# Minibinder interface with a Helicobacter ATP-grasp domain-containing protein

The target is an ATP-grasp domain-containing protein from Helicobacter.

Target sequence: MQKQAQSLYITQYLVTGQEYTIDCLFDAQGQPLYIIPRKRIDVREGKSTKGEVCDVKSLESYIRAMATKTHFVGAINVQAFITAQNEPIFIEVNPRLGGGSALSFAASENWVEAMIEMFIYKRLITPKPVHYGLKMARSYIETYF

Starting binder sequence: SKEELIDELENTKYQIEYLYDAIKKIEKEGMTEKNKKKIAEIRAVIKVFKERAKELEEKIKKA

Structure prediction before any mutation:
């Protein structure tokens, strides 16, 4: 009973907040070059998936604080949640490939290219301004003929 | 600490996976000479991260 009641409260808590994915790029010294929160905008009619790059200072601040304690390099993907009380909860660091992260690259630069510059050519990267508010929509269309 | 080293190793392994996926995407575009060069550069970055992973594994073993 106690475990089931606690699970219900946790589920309700998460449902009332906003989920974010944070795409981060760190340099060879572990300094954050990009911290790009994006939220998923679900389109349940049809098969399109939408995302939006958001300027969320609380998530940015948390990632910067985490980076002073943990030495990250390269690209990471962080799953997080902002509660109705505007408090960040970090769920996990995920290896994420493809789709959603393309929005962050479009809002900034090609991160694979940046990694080549940093790790092979040993160049300093100056981050470009991030296009906050940039949205992406992808759709799957079945065609018959 | 040992826990921090384990976190760094997981981060390093993620970079390797991410970069292999980037190679696969370029291969789907076609193996032009430009794309072959880019793949070679990405493989060089992967080598850097593989060497870092080996160093971290040795440090974890000693911790």
């Amino acid at each position: 009973m106690q475990k089931q009641a606690q699970s219900l409260y946790i589920t309700q808590y998460l449902v009332t907040g906003q989920e974010y994915t944070i795409d981060c790029l760190f340099d060879a010294q572990g300094q954050p070059l990009y911290i790009i929160p994006r939220k998923r905008i679900d389109v349940r009619e049809g098969k399109s998936t939408k995302g939006e790059v958001c300027d969320v200072k609380s998530l940015e601040s948390y990632i910067r604080a985490m980076a002073t304690k943990t030495h990250f390099v390269g690209a990471i993907n962080v799953q997080a949640f902002i509660t109705a009380q505007n408090e960040p909860i970090f769920i996990e660091v995920n290896p994420r490939l493809g789709g959603g992260s393309a929005l962050s690259f479009a809002a900034s630069e090609n991160w694979v290219e940046a990694m080549i510059e940093m790790f092979i050519y040993k160049r300093l990267i100056t981050p470009k301004p991030v296009h906050y508010g940039l949205k992406m929509a992808r759709s799957y269309i079945e065609t018959y003929f | 600490s040992k826990e921090e080293l384990i976190d760094e190793l997981e981060n390093t392994k993620y970079q390797i996976e991410y970069l292999y996926d980037a190679i696969k995407k370029i291969e789907k575009e076609g193996m032009t000479e430009k794309n072959k060069k880019k793949i070679a550069e990405i493989r060089a970055v992967i080598k850097v991260f593989k060497e870092r992973a080996k160093e971290l594994e040795e440090k974890i073993k000693k911790a």

All structures and binding outcomes here are computed predictions, and none comes from an experiment.

## Helix 2 and the outer contacts of helix 1

The first candidate makes E41F/V45L in helix 2 of the starting binder. E41 rests against target I116 and Y121 and hydrogen-bonds to Y121, while V45 lies against target I116 and I120. The pair comes out far behind in the prediction, and the starting design remains the current lead. No reliable binding pose emerges. The larger side chains may crowd the target helix, or the bond to Y121 may be missed.

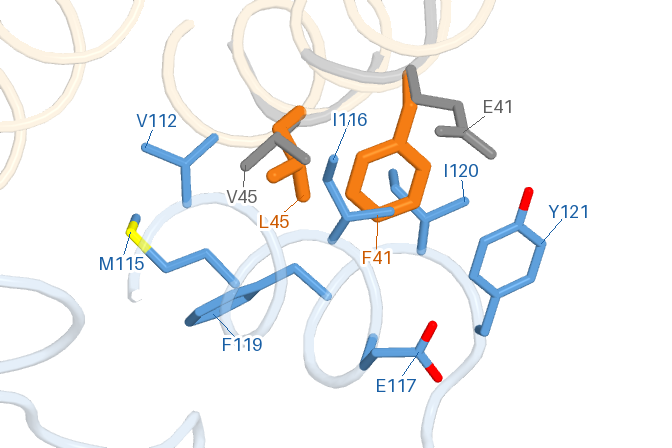
E41F/V45L overlaid on the starting pose near target I116, I120 and Y121, with old side chains gray, new ones orange and target residues blue. The close-ups each come from a single predicted structure, whose polar contacts are dashed; a bond that most other predictions lack is treated as absent in the text.

E8T/D21I changes helix 1, where E8 contacts target H71 and D21 contacts target L97. It is predicted to impair binding and is dropped. T8 only grazes target T70 and H71, and I21 meets target F145 instead of L97. Binder Y14 and Y18 also lose touch with target A75, suggesting that the helix sits less snugly.

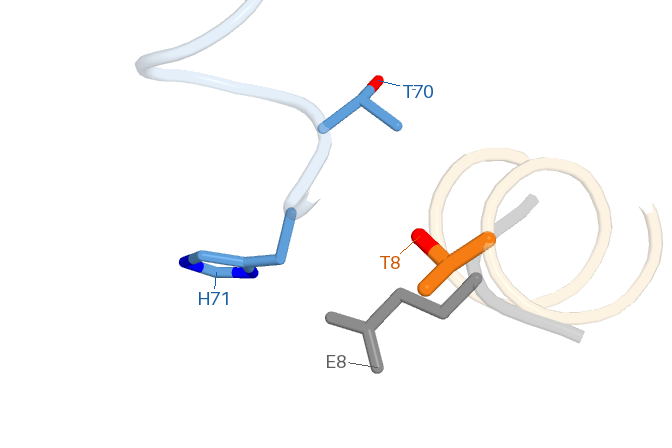
E8T beside target T70 and H71.

## Helix 1 and the target loops

Y14E/Q15M replaces Y14, which lies against target A75, I76 and P95, and Q15, which contacts target G74 and A75 and hydrogen-bonds to the backbone of V73 and A75. This candidate is expected to reduce affinity sharply, so the current lead stands. E14 retains only target P95, and M15 touches target A75 and M115. Methionine cannot reproduce the amide's backbone hydrogen bonds, a likely cost, though E14 may contribute.

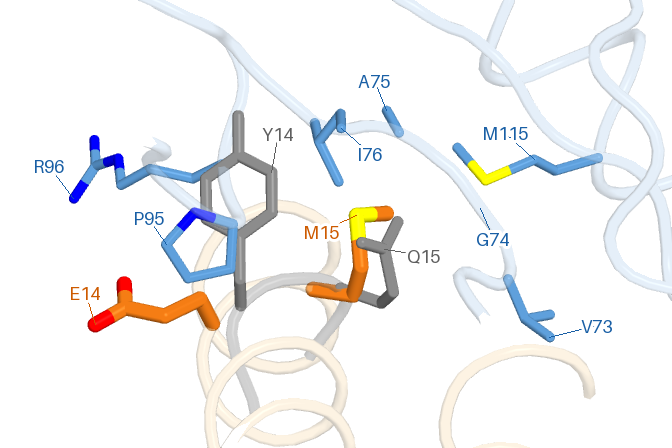
Y14E/Q15M with target V73, G74, A75, I76 and P95.

In E4Q/Y14G, the same tyrosine gives up its side chain, alongside a change to E4, which only brushes target K69. The candidate comes out ahead in the prediction and becomes the current lead. Q4 hydrogen-bonds to the backbone of target K69, and G14 makes faint contact with target P95 and R96. Binder Q15 gains a hydrogen bond to the P95 backbone, and binder E17 a salt bridge with R96. Removing the ring may let the helix settle against this loop, although Q4 could also account for the gain.

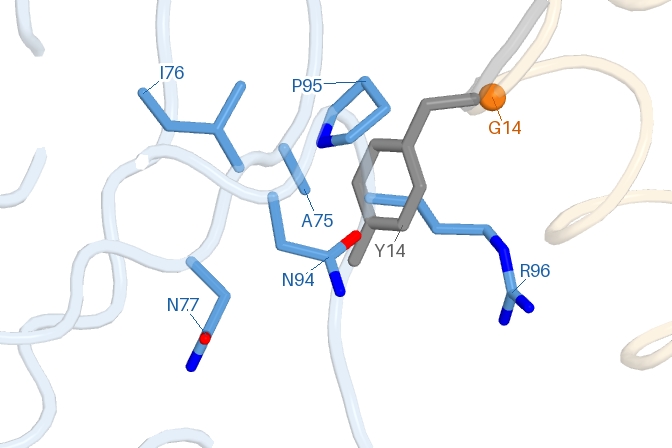
Y14G near target A75, I76, P95 and R96.

S1G/F49M alters the binder's first residue, which has no lasting target contact, and F49 in helix 2, which sits against target V73 and F119. It is predicted to improve binding, and both substitutions are carried forward. G1 stays free, and M49 keeps the same partners. Binder L19 and V45 now reach target M115, while the salt bridge to target R96 passes from binder E17 to D21. Flexible methionine may let the neighboring hydrophobic residues fit better, but its effect is not isolated.

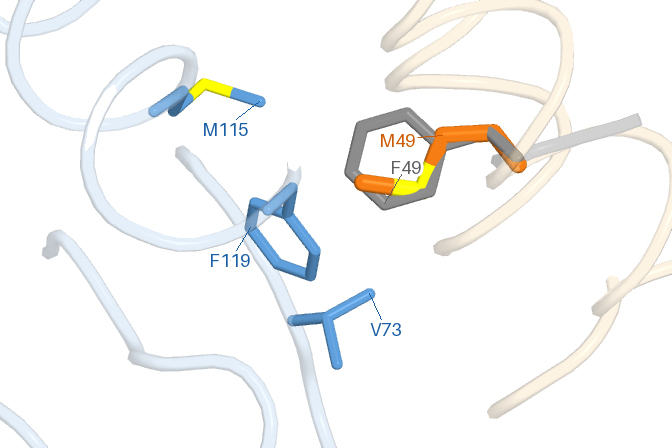
F49M with target V73, M115 and F119.

Next is E8N/E17Y. In the current lead, E8 contacts target T70 and H71 and hydrogen-bonds to the H71 backbone, while E17 just reaches target R96. The substitutions are expected to hurt and are not kept. N8 bonds to the backbone of target T70 instead, and Y17 finds no stable partner. Binder N11 loses its contact with target F72 and trades its backbone bond from target V73 to A75. The shorter residue at position 8 may draw the helix into a poorer alignment.

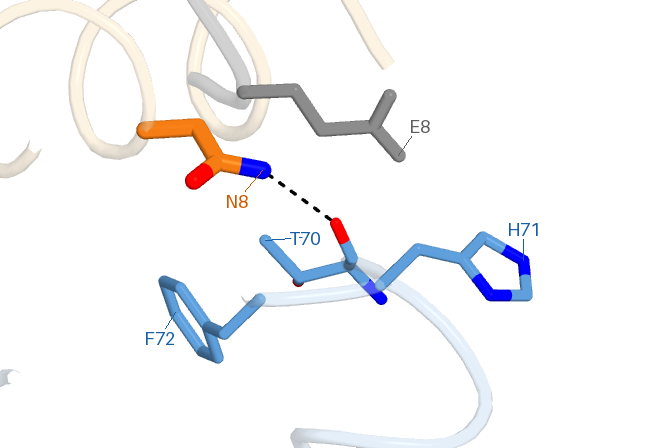
E8N beside target T70, H71 and F72.

G14W/L19I modifies the glycine that skims target P95 and R96 and the leucine that rests on target M115. It falls far behind the current lead in the prediction and is discarded. The binder cannot be placed with confidence, so contacts offer no explanation. Tryptophan may be too bulky beside the loop, and isoleucine, branched near the backbone, may fit M115 poorly.

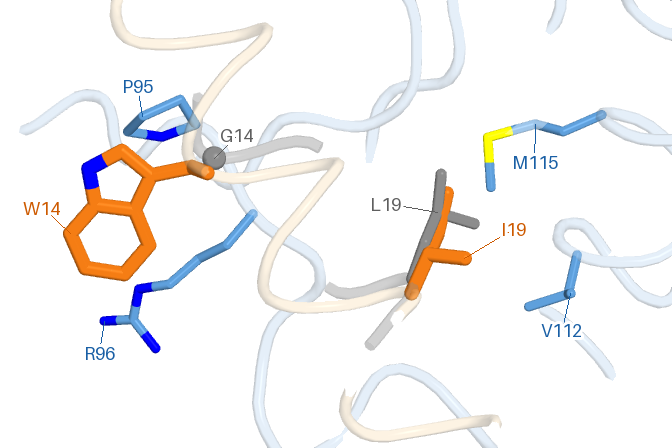
G14W/L19I with target P95, R96, V112 and M115.

## Both binder helices, from the target loops to the target helix

Q15I/A44W changes a residue in each helix. Q15 lies along target V73, G74 and A75 and hydrogen-bonds to the backbone of A75 and P95, while A44 touches target I120. A large loss of affinity is predicted, and the current lead is retained. There is no dependable model of this complex. Loss of the glutamine's bonds is a plausible cause, as is crowding by tryptophan.

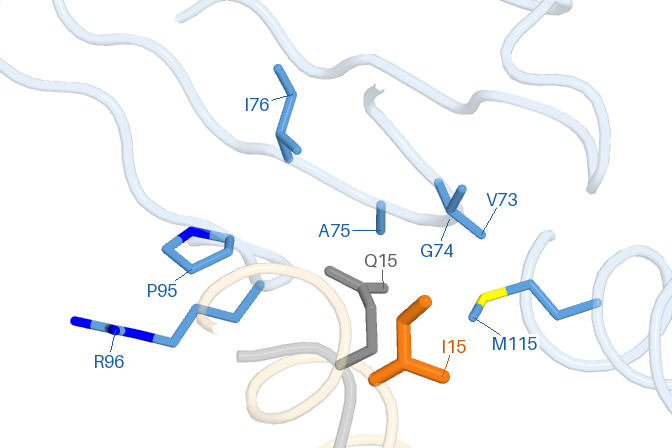
Q15I among target V73, G74, A75 and P95.

K38E/E41N replaces K38, which forms a salt bridge with target E113, and E41, the partner of target I116 and Y121. The pair is expected to hurt badly and is set aside. Again the pose is uncertain. E38 would put a negative charge near E113, and the shorter N41 may fail to reach Y121.

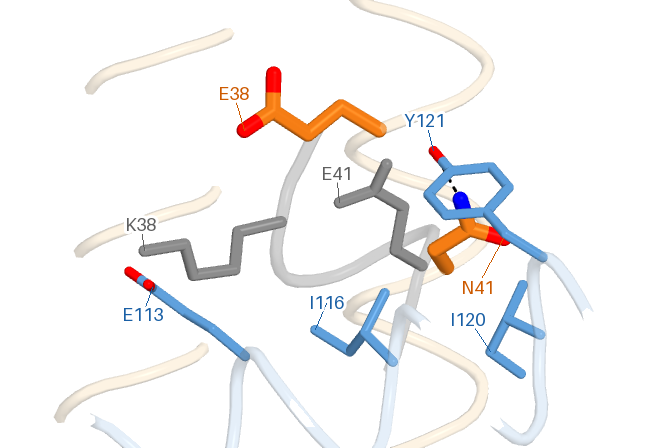
K38E/E41N near target E113, I116, I120 and Y121.

T12A/Y18S trims T12, in slight contact with target V73, and Y18, which lies against target A75, L97 and V112. This candidate is expected to enhance affinity and takes over as the current lead. A12 has no persistent contact. S18 still touches target L97 and now hydrogen-bonds to its backbone, and binder A22 regains target V112, although binder D21 loses its salt bridge. A short polar side chain seems to suit this exposed backbone, but alanine's preference for helices could also contribute.

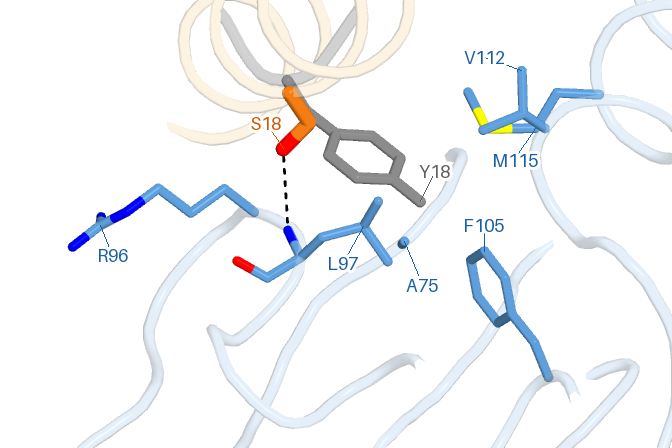
Y18S with target A75, R96, L97 and V112.

N11F/A22V enlarges N11, which contacts target F72 and hydrogen-bonds to the V73 backbone, and A22, which touches target V112. The prediction puts it far behind, so neither substitution is kept. F11 contacts target F72, V93 and P95, and V22 stays on V112. The bond to V73 is gone, and binder Q15 now bonds to P95 through its backbone instead of its side chain. Added hydrophobic contact apparently does not make up for the disturbed polar network.

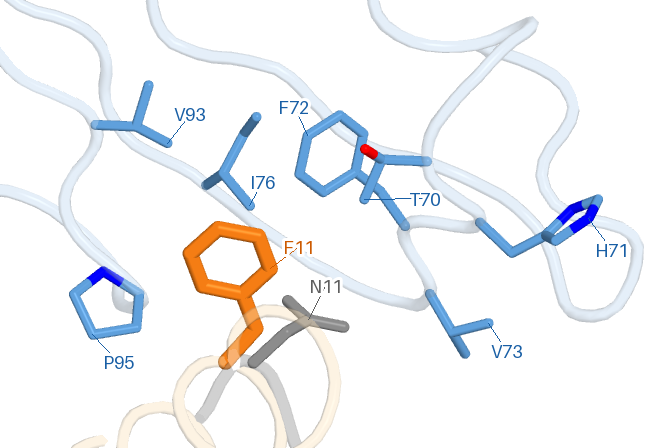
N11F among target F72, V73, V93 and P95.

## Around target F72 to A75 and P95 to L97

G14S/L19I revisits the glycine near target P95 and R96 and the leucine on target M115. It is predicted to impair binding severely, leaving the current lead in place. S14 sits against P95 and R96, while I19 hardly reaches M115. Binder Q15 and S18 lose their bonds to the backbone of target P95 and L97, though other backbone bonds form. Even a small side chain at position 14 may shift the helix, but L19I is shared with the tryptophan candidate and could underlie both results.

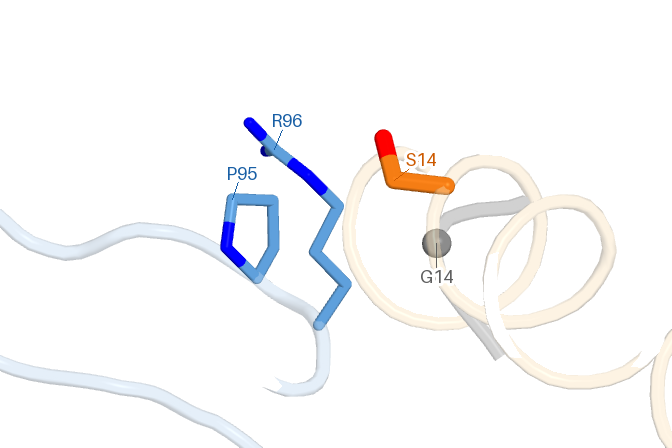
G14S beside target P95 and R96.

S18N/K38F exchanges the serine bonded to the backbone of target L97 and the lysine paired with target E113. It comes out about level in the prediction and is not adopted. N18 hydrogen-bonds to the backbone of target A75 and L97, and F38 lies across target V112, E113 and I116. Packing may stand in for the salt bridge, or a gain at one position may offset a loss at the other.

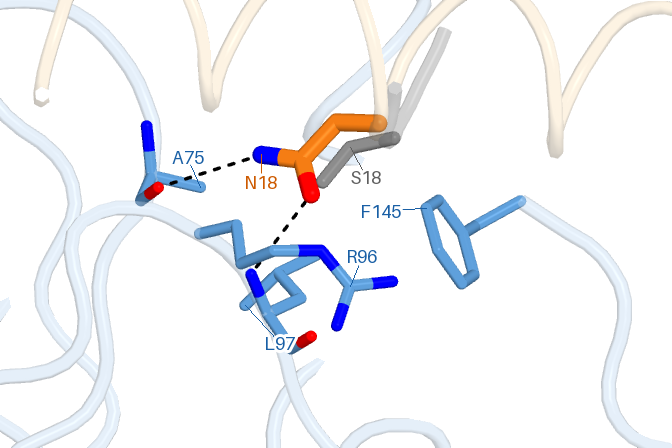
S18N with target A75, R96, L97 and F145.

N11V/I42V puts valine in place of N11, the partner of target F72 and the V73 backbone, and I42, which rests on target V112. Affinity is expected to fall, and the candidate is dropped. V11 touches target F72, I76 and P95 but cannot form a side-chain hydrogen bond, and V42 only skims target V112 and I116. Binder S18 also loses its hold on target L97. Both the missing bonds and looser helix 2 packing may matter.

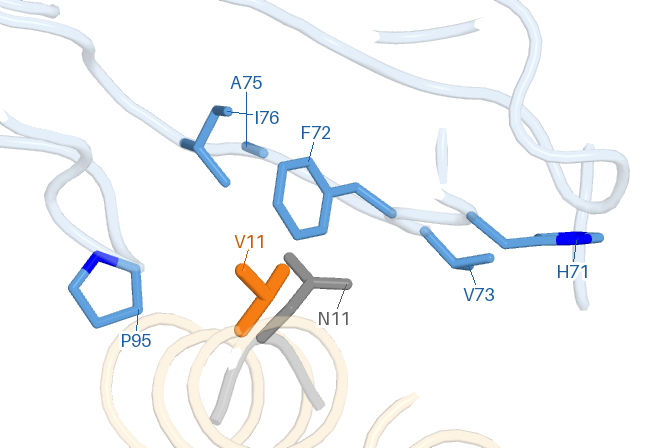
N11V near target F72, V73, I76 and P95.

G14Y/E17T restores the starting tyrosine where G14 lightly touches target P95 and R96, and replaces E17, which grazes R96. It comes out far behind in the prediction and is not carried forward. Y14 spreads over target N94, P95, R96 and L97 and bonds to the R96 backbone, while T17 has no consistent partner. Binder Q15 and S18 again lose their bonds to the P95 and L97 backbone, suggesting that the ring gains contacts at its neighbors' expense.

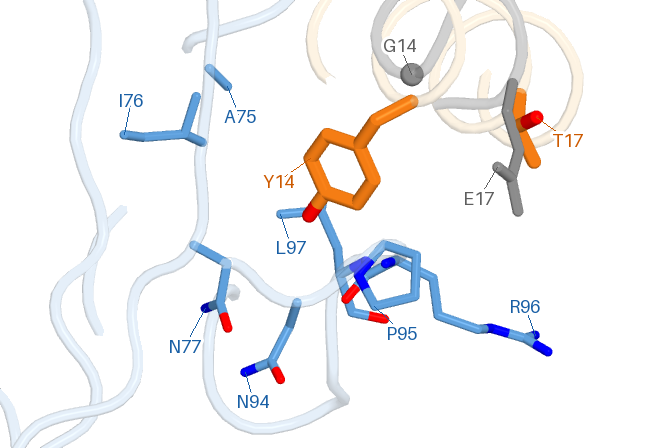
G14Y/E17T with target N94, P95, R96 and L97.

N11L/Q15V swaps the amides that hydrogen-bond to the target backbone, N11 at V73 and Q15 at A75 and P95. The pair is expected to reduce affinity greatly, and the current lead holds. L11 contacts target F72 and P95, V15 reaches only target G74, and binder M49 loses target F119. The likely cause is that neither hydrocarbon side chain can satisfy the loops' polar backbone groups.

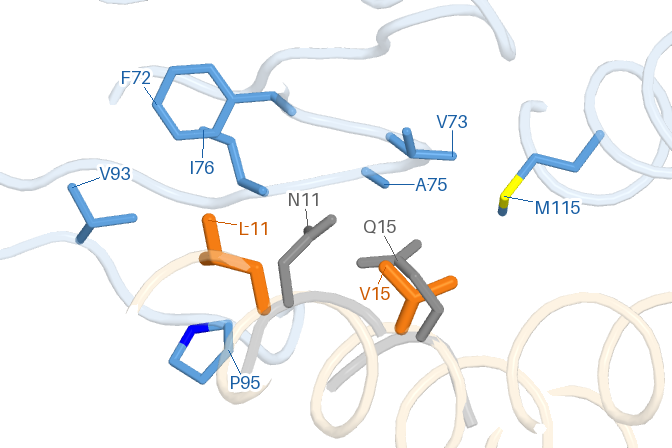
N11L/Q15V among target F72, V73, A75 and P95.

## The whole interface

The best design carries S1G/E4Q/T12A/Y14G/Y18S/F49M. It comes out far ahead of the start in the prediction, with a confidently modelled interface.

Final binder sequence: GKEQLIDELENAKGQIESLYDAIKKIEKEGMTEKNKKKIAEIRAVIKVMKERAKELEEKIKKA

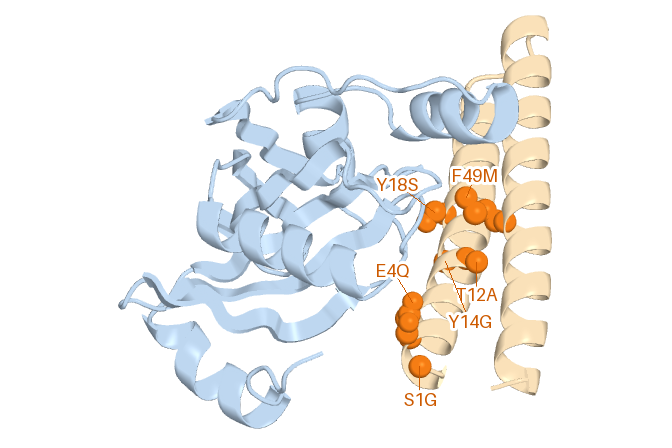
The final complex, with the target pale blue, the binder pale orange and side chains that differ from the start as orange spheres.

Along helix 1, the predictions favor polar side chains that hydrogen-bond to the target's backbone: binder E8 to target H71, N11 to V73, Q15 to A75 and P95, and S18 to L97. Asparagine also appears acceptable at position 18. Glycine is favored at position 14, probably because it leaves room for the neighboring bonds.

On the target's hydrophobic surface, they favor modestly sized nonpolar residues: binder L19 on target M115, A22 and I42 on V112, A44 on I120, V45 among M115, I116, F119 and I120, and M49 on V73 and F119. At the edges, binder E41 bonds to target Y121, binder R52 to the target H71 backbone, and binder K38 pairs with target E113, though phenylalanine may serve there.

Because substitutions come in pairs, individual effects remain inferences. Overall, the predictions favor avoiding hydrophobic replacements at binder positions 11 and 15, a side chain at 14, a shorter residue at 8, isoleucine at 19, negative charge at 38, and extra bulk at 41, 44 and 45.